# Side-chain changes in a nanobody designed against a PepSY domain-containing protein

The target was a PepSY domain-containing protein from Alphaproteobacteria, possibly a single domain of it.

Target sequence: MSTAVFGLFSSFGGLVANAQTSDVEDVKNLLAAQVRDQGHTCDEPQSATKEENLSKPDEEVWDLECEDATYRVKLVPDMAAEIEKIE

Starting nanobody (VHH) sequence: QVQLVETGGGSVQAGDSLTLSCAASERISSILYMGWYRQVPGKEREPVAALWNLDGFINYADSVEGRFTISRDNAKNTMYLRMSSLKPEDTAVYYCAARVSLSSPSPKLYWGQGTQVTVSS

The predicted pose of the binder on its target:
Amino acid sequence: MSTAVFGLFSSFGGLVANAQTSDVEDVKNLLAAQVRDQGHTCDEPQSATKEENLSKPDEEVWDLECEDATYRVKLVPDMAAEIEKIE
Amino acid sequence: QVQLVETGGGSVQAGDSLTLSCAASERISSILYMGWYRQVPGKEREPVAALWNLDGFINYADSVEGRFTISRDNAKNTMYLRMSSLKPEDTAVYYCAARVSLSSPSPKLYWGQGTQVTVSS
């Protein structure tokens, strides 16, 4: 007698695991550390938002909102981060 | 130093699928960035797909989005590019590349030697 079949969890259509957790808090803190390491202030990082419309596959652009200013951080793998204070 | 070796290239017909592999000499779970690039003779190397370990996100060039899928197997230290619905304009030498960390003393992108993909009508 075969067993087991139960495609019981053949409800895999129902397993909608959110395969990626956005660790935005971790990204916020990493970007703030890099911004500070490159000589900017960044008081109290508050949020990080990825700018999807400006990114190429080998470029990521993030806006890091700090209490003092917002910093646009462009990451390119063969360069140091490019940091621009917005406004 | 990171060494990268691409395999899986070959000749296929339009509409076929092909999967490329990029084996790394270092643990890929700790590499900041890994990407696939392609180059047609006489043109500059262009990015195709990339995996950023900063946030785990995957980015694709517009020309391949929906057709190509990047993935990885950390136990085998290997990144993959699954290419489906291939078109003749996907014909190129495909390279994988890696950057180890954000704060390395000298930002450096390491490259494999490339693997040829040829798509015939």
């Amino acid at each position: 007698m075969s067993t087991a079949v139960f495609g019981l969890f053949s409800s895999f259509g129902g397993l909608v695991a959110n395969a990626q957790t956005s660790d935005v808090e971790d990204v916020k803190n990493l970007l703030a550390a890099q911004v500070r390491d490159q000589g900017h202030t960044c008081d109290e990082p508050q949020s990080a938002t990825k700018e999807e419309n400006l990114s190429k596959p080998d470029e990521e652009v993030w806006d890091l909102e700090c209490e003092d200013a917002t910093y646009r951080v462009k990451l390119v793998p063969d360069m140091a981060a490019e940091i621009e204070k917005i406004e | 130093q990171v060494q990268l070796v691409e395999t899986g290239g070959g000749s296929v017909q339009a509409g076929d699928s092909l999967t490329l592999s990029c084996a790394a000499s270092e643990r890929i779970s700790s590499i900041l960035y890994m990407g696939w690039y392609r180059q047609v003779p006489g043109k500059e190397r262009e990015p195709v797909a990339a995996l950023w370990n900063l946030d785990g996100f995957i980015n694709y060039a517009d020309s391949v989005e929906g057709r190509f899928t990047i993935s990885r197997d950390n136990a085998k230290n290997t990144m993959y590019l699954r290419m489906s619905s291939l078109k003749p304009e996907d014909t190129a030498v495909y390279y994988c590349a890696a950057r180890v960390s954000l704060s390395s003393p000298s930002p450096k992108l390491y490259w494999g030697q490339g693997t040829q993909v040829t798509v015939s009508s």

The site combined a helical patch (V27, L30, L31, Q34, D37, Q38), strand residues (K50, E60, W62, L75) and two loops (S55 to E59, V76 to A80). Numbering is sequential along each chain and follows no antibody scheme.

All structures and outcomes here came from computer prediction, and none was measured. Each candidate was made from the best design so far and compared with it.

## L54F

L54F increased predicted affinity and was kept. In the binder's CDR2, leucine had lain against target V27 and L30. Phenylalanine also reached target W62 and L75, plausibly covering more of this hydrophobic patch. The pose shifted, and binder N59 gained hydrogen bonds to target E60 and the P57 backbone.

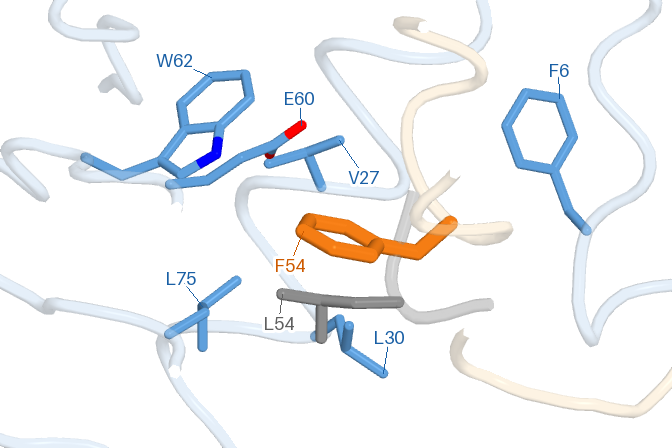
L54F near target V27, L30, W62 and L75, with the old side chain gray, the new one orange and target residues blue. Throughout, dashed lines are the polar contacts of just the one model drawn; the discussion ignores those that don't recur across predictions.

## N59Y and L102I

Together, N59Y and L102I were predicted to impair binding severely and were dropped. Binder N59 had hydrogen-bonded to target K50, E60 and the P57 backbone, while L102 in CDR3 rested on target L30 and Q34. No reliable pose emerged, and neither change could be singled out.

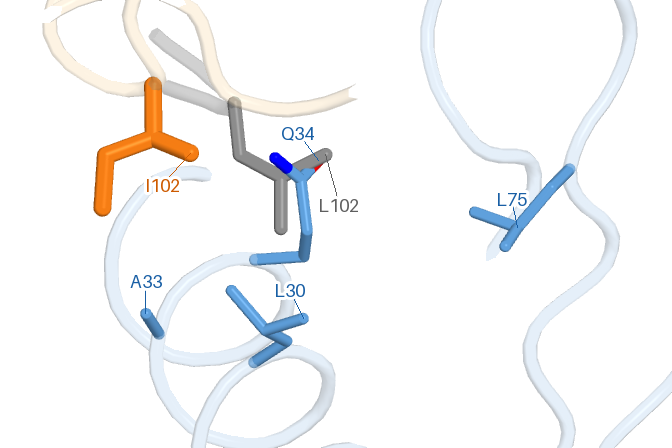
L102I beside target L30, A33, Q34 and L75.

## W52K and R99M

W52K with R99M made binding far less likely, by the model, and was rejected. Binder W52 had covered target E60, L75, V76 and P77, and binder R99 had hydrogen-bonded to the backbone of target V76, P77 and M79. Lysine lacks the broad ring and methionine the hydrogen-bond donors, which may explain why no dependable pose remained.

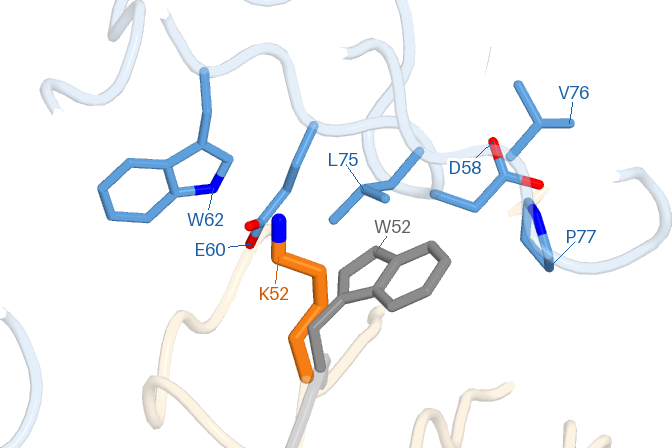
W52K laid onto the earlier pose, near target E60, L75, V76 and P77.

## N59Y

N59Y alone gave a large predicted loss and was discarded. The model could not place the binder with confidence. In these surroundings, tyrosine may have been too bulky to take over asparagine's hydrogen bonds to target K50, E60 and P57.

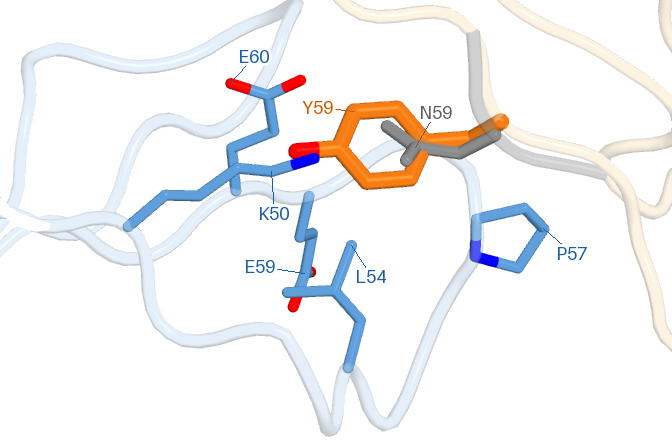
N59Y laid onto the earlier pose, near target K50, P57 and E60.

## K108I

K108I was predicted to improve binding and was carried forward. Neither residue at this CDR3 position touched the target consistently. The pose shifted, but the contacts did not explain the gain.

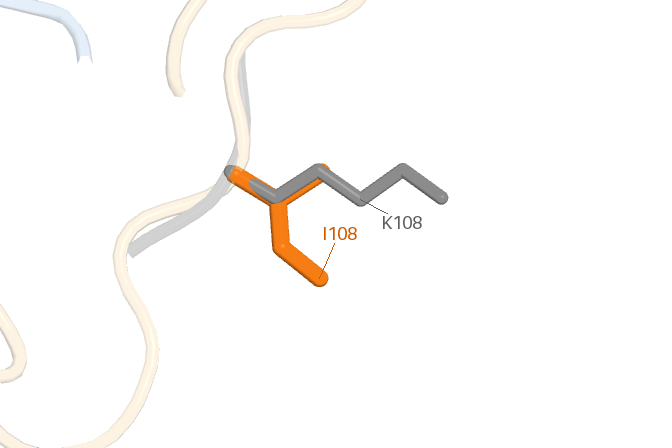
K108I, with no target residue close enough to draw.

## R99V and L109Y

Predicted affinity fell sharply with R99V and L109Y, which were dropped, and the pose became uncertain. Valine could not reproduce binder R99's hydrogen bonds to the target backbone. Tyrosine might also have crowded target P77 and D78, where binder L109 had sat.

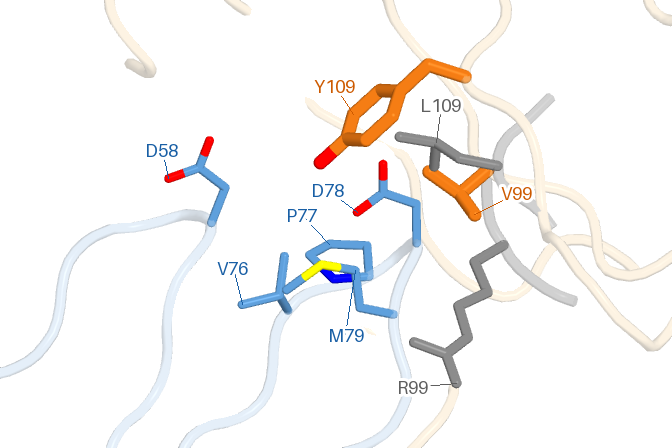
R99V and L109Y beside target V76, P77, D78 and M79.

## D55E and N59F

D55E plus N59F greatly impaired predicted binding and was not kept. Binder D55 had rested against target W62, close to the like charge of E60. Glutamate lengthened that acid, while phenylalanine removed binder N59's hydrogen-bonding amide. No trustworthy pose resulted.

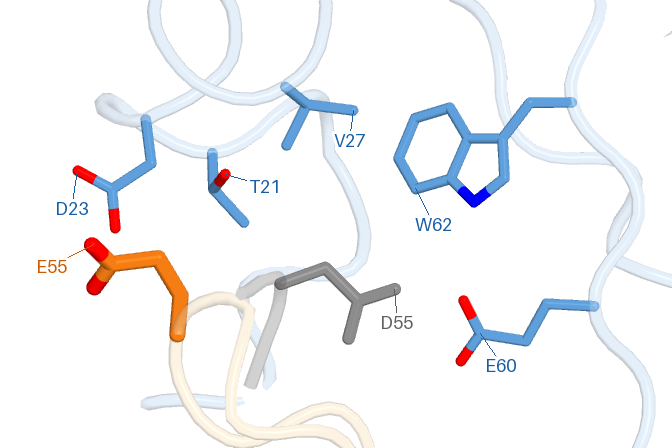
D55E laid onto the earlier pose, near target V27, E60 and W62.

## Y33R, F54W and D55E

The combination of Y33R, F54W and D55E brought a large predicted loss and was rejected. Binder Y33 in CDR1 had lain on target D58 and P77, and binder F54 on the hydrophobic patch. Added charge or bulk could have disturbed these contacts, but the model offered no firm pose to inspect.

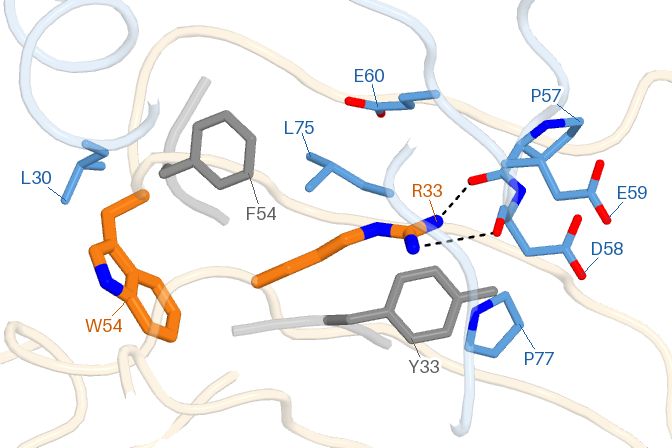
F54W and Y33R near target L30, D58, L75 and P77.

## F57E, S104Y and L109E

With F57E, S104Y and L109E, binding was much less likely, by the model, and the candidate was set aside without a credible pose. Binder F57 had leaned on target K50, while binder S104 only grazed target Q34, D37 and A80. Glutamate at binder position 109 may have been repelled by target D78.

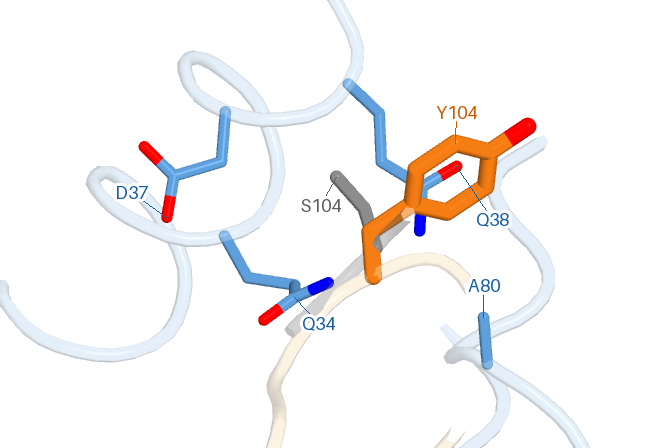
S104Y beside target Q34, D37, Q38 and A80.

## A50I, F54H and F57L

A50I, F54H and F57L decreased predicted affinity steeply and were dropped. In a shifted pose, binder I50 touched target P57 as well as D58, but binder L57 scarcely reached target K50. The histidine hydrogen-bonded to target E60 while giving up W62 and L75, and binder Y33 and W52 both left target P77. Reduced hydrophobic burial was a plausible cause.

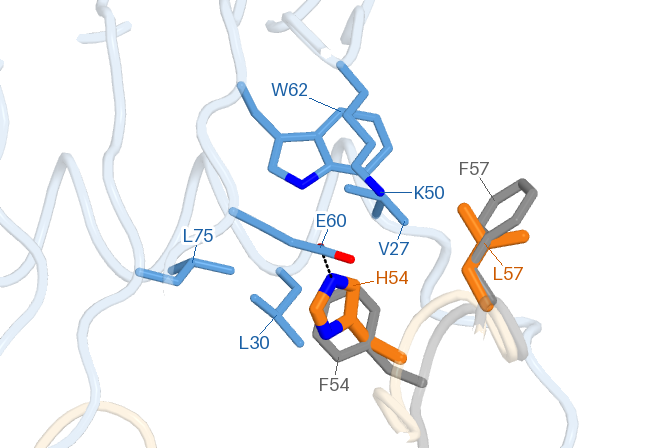
F54H and F57L near target K50, E60, W62 and L75, with the old binder laid onto the new pose.

## W52I and N59R

W52I with N59R produced a large predicted loss and was rejected. The binder had no well-defined pose. Isoleucine probably could not span target E60, L75, V76 and P77 as tryptophan had, and arginine may have been too long for asparagine's place beside target P57.

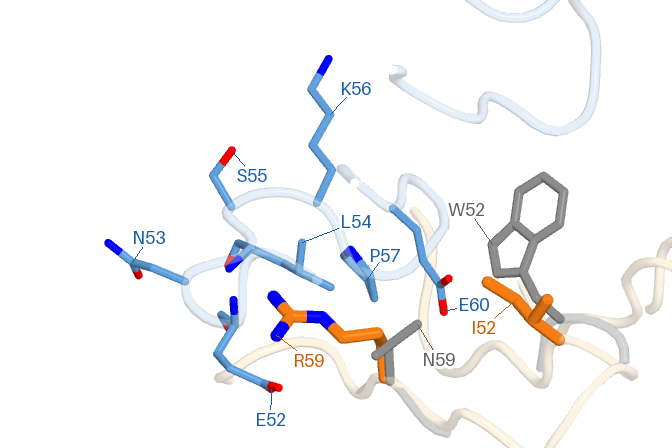
N59R and W52I laid onto the earlier pose, near target K56, P57 and E60.

## D55L

D55L was predicted to weaken binding greatly and was discarded. It removed the like charge near target E60 and offered W62 a hydrophobic partner, yet no reliable pose survived. The aspartate evidently contributed something that its contacts did not reveal.

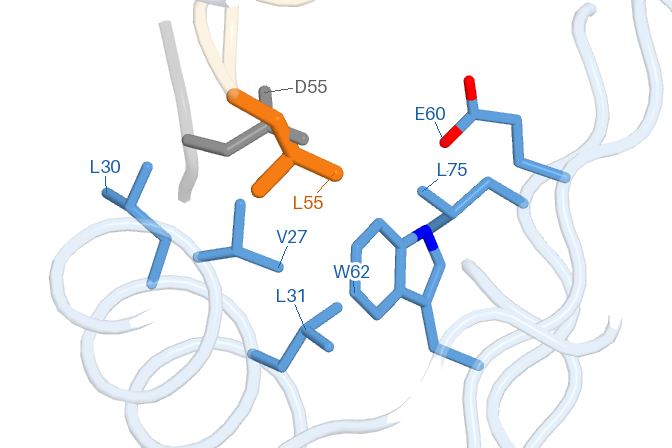
D55L near target V27, E60 and W62.

## D55E

On its own, D55E also caused a large predicted loss, left the pose unresolved and was dropped. Keeping the charge was therefore not enough. Aspartate's short side chain beside target W62 may have mattered, perhaps by shaping the CDR2 turn.

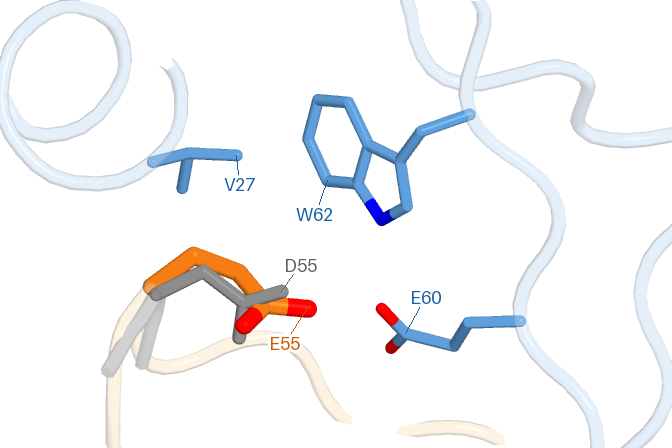
D55E beside target V27, E60 and W62.

## M34L and P105R

Predicted affinity rose with M34L and P105R, and both were retained. Neither binder position, in CDR1 and CDR3 respectively, made lasting target contact before or after, so the contacts left this gain unexplained.

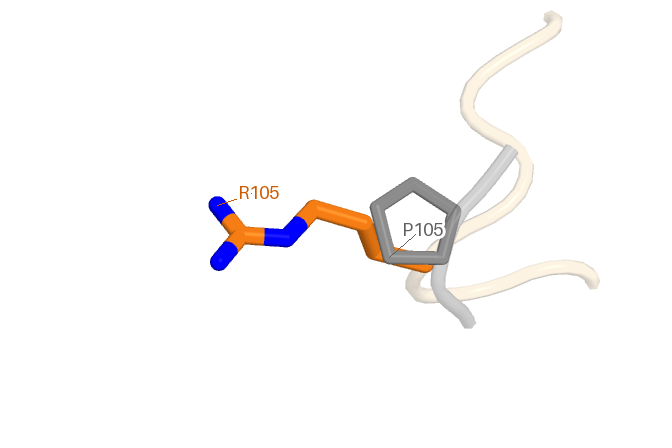
P105R, with no target residue near enough to draw.

## F54L, F57S and N59Y

F54L, F57S and N59Y together gave a predicted gain and were adopted. Binder L54 touched target V27, L30, L31 and W62, and S57 replaced ring contacts with a hydrogen bond to target K50. Binder Y59 hydrogen-bonded to target K50 and E60 and lay along S55, K56 and P57. Binder D55 gained a salt bridge to target K50, while binder Y33 and Y37 lost contact with D58.

N59Y alone had been strongly unfavorable in an earlier design. The smaller neighbors may have made room for the tyrosine, although no candidate isolated that effect.

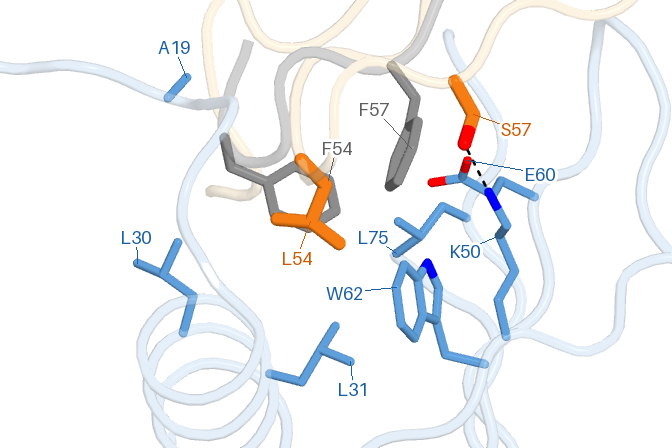
F54L and F57S near target L30, L31, K50 and W62.

## L32N

L32N sharply decreased predicted affinity and was rejected. Neither residue at this CDR1 position held a target contact, but binder L102 lost its backbone hydrogen bond to target Q34 and its packing against Q34 and L75. The leucine may have supported CDR3 from within the binder.

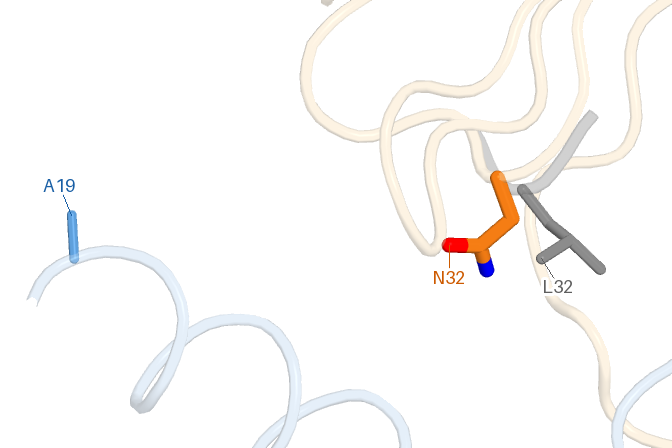
L32N near target A19.

## S30I, Y33K and S103I

S30I, Y33K and S103I made binding far less likely, by the model, and were dropped with no convincing pose. Binder S30 had lacked stable contact, and S103 had only brushed target Q34. Losing the Y33 ring from target P77 was one possible cause.

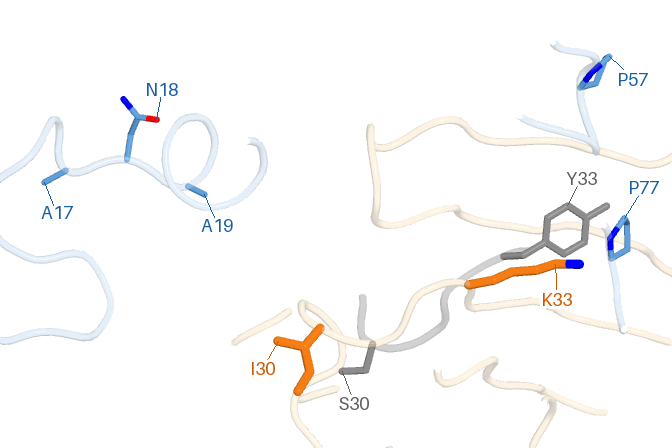
Y33K and S30I near target A19, P57 and P77.

## L102I and P107T

L102I with P107T was predicted to improve binding and was kept. Binder I102 lost leucine's backbone hydrogen bond to target Q34 but added L30 to its packing against Q34 and L75. Threonine, like proline, rested on target M79. Wider hydrophobic contact may have helped, though the two changes were not separated.

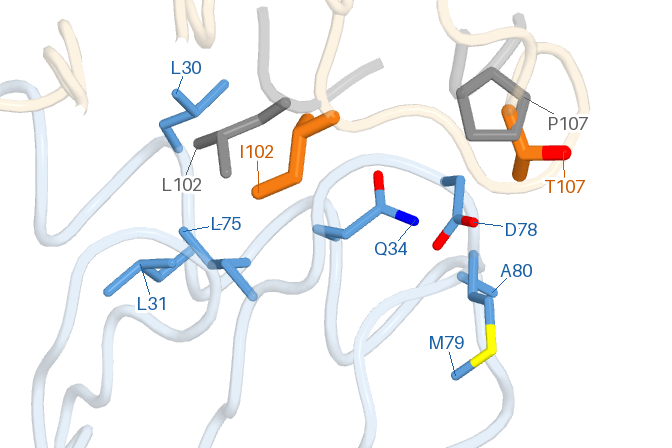
L102I and P107T near target L30, Q34, L75 and M79.

## The resulting design

The best design overall carried M34L, F57S, N59Y, L102I, P105R, P107T and K108I, with position 54 back at leucine. Its predicted binding far exceeded the starting design's, and its interface was modelled with confidence. Here binder R105 formed a salt bridge with target D37.

Final sequence: QVQLVETGGGSVQAGDSLTLSCAASERISSILYLGWYRQVPGKEREPVAALWNLDGSIYYADSVEGRFTISRDNAKNTMYLRMSSLKPEDTAVYYCAARVSISSRSTILYWGQGTQVTVSS

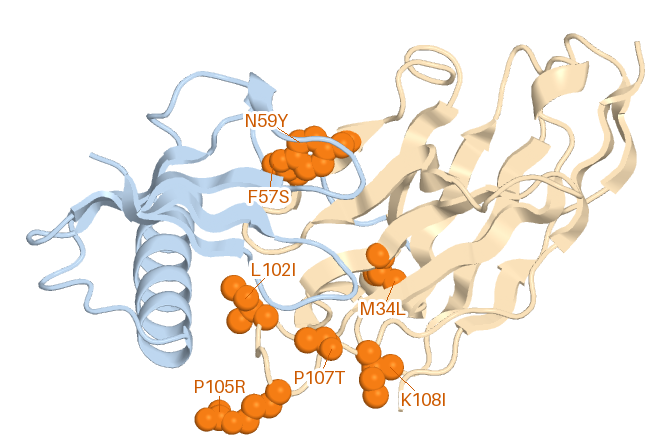
The final complex, with the target pale blue, the binder pale orange and side chains that differ from the start as orange spheres.

## What the predictions favor

The predictions favor hydrophobic cover for the target patch around V27, L30, W62 and L75, from leucine or phenylalanine at binder position 54 and isoleucine or leucine at 102. Target P77 and its loop suit the binder's Y33 and W52 rings, L109 packing and R99 backbone hydrogen bonds, although these residues were only replaced alongside others. Target K50 and E60 suit a polar network of binder D55, S57 and Y59.

The predictions argue against lengthening or neutralizing binder D55, replacing the supporting L32 with asparagine, or adding bulk at position 59 while both neighboring phenylalanines remain.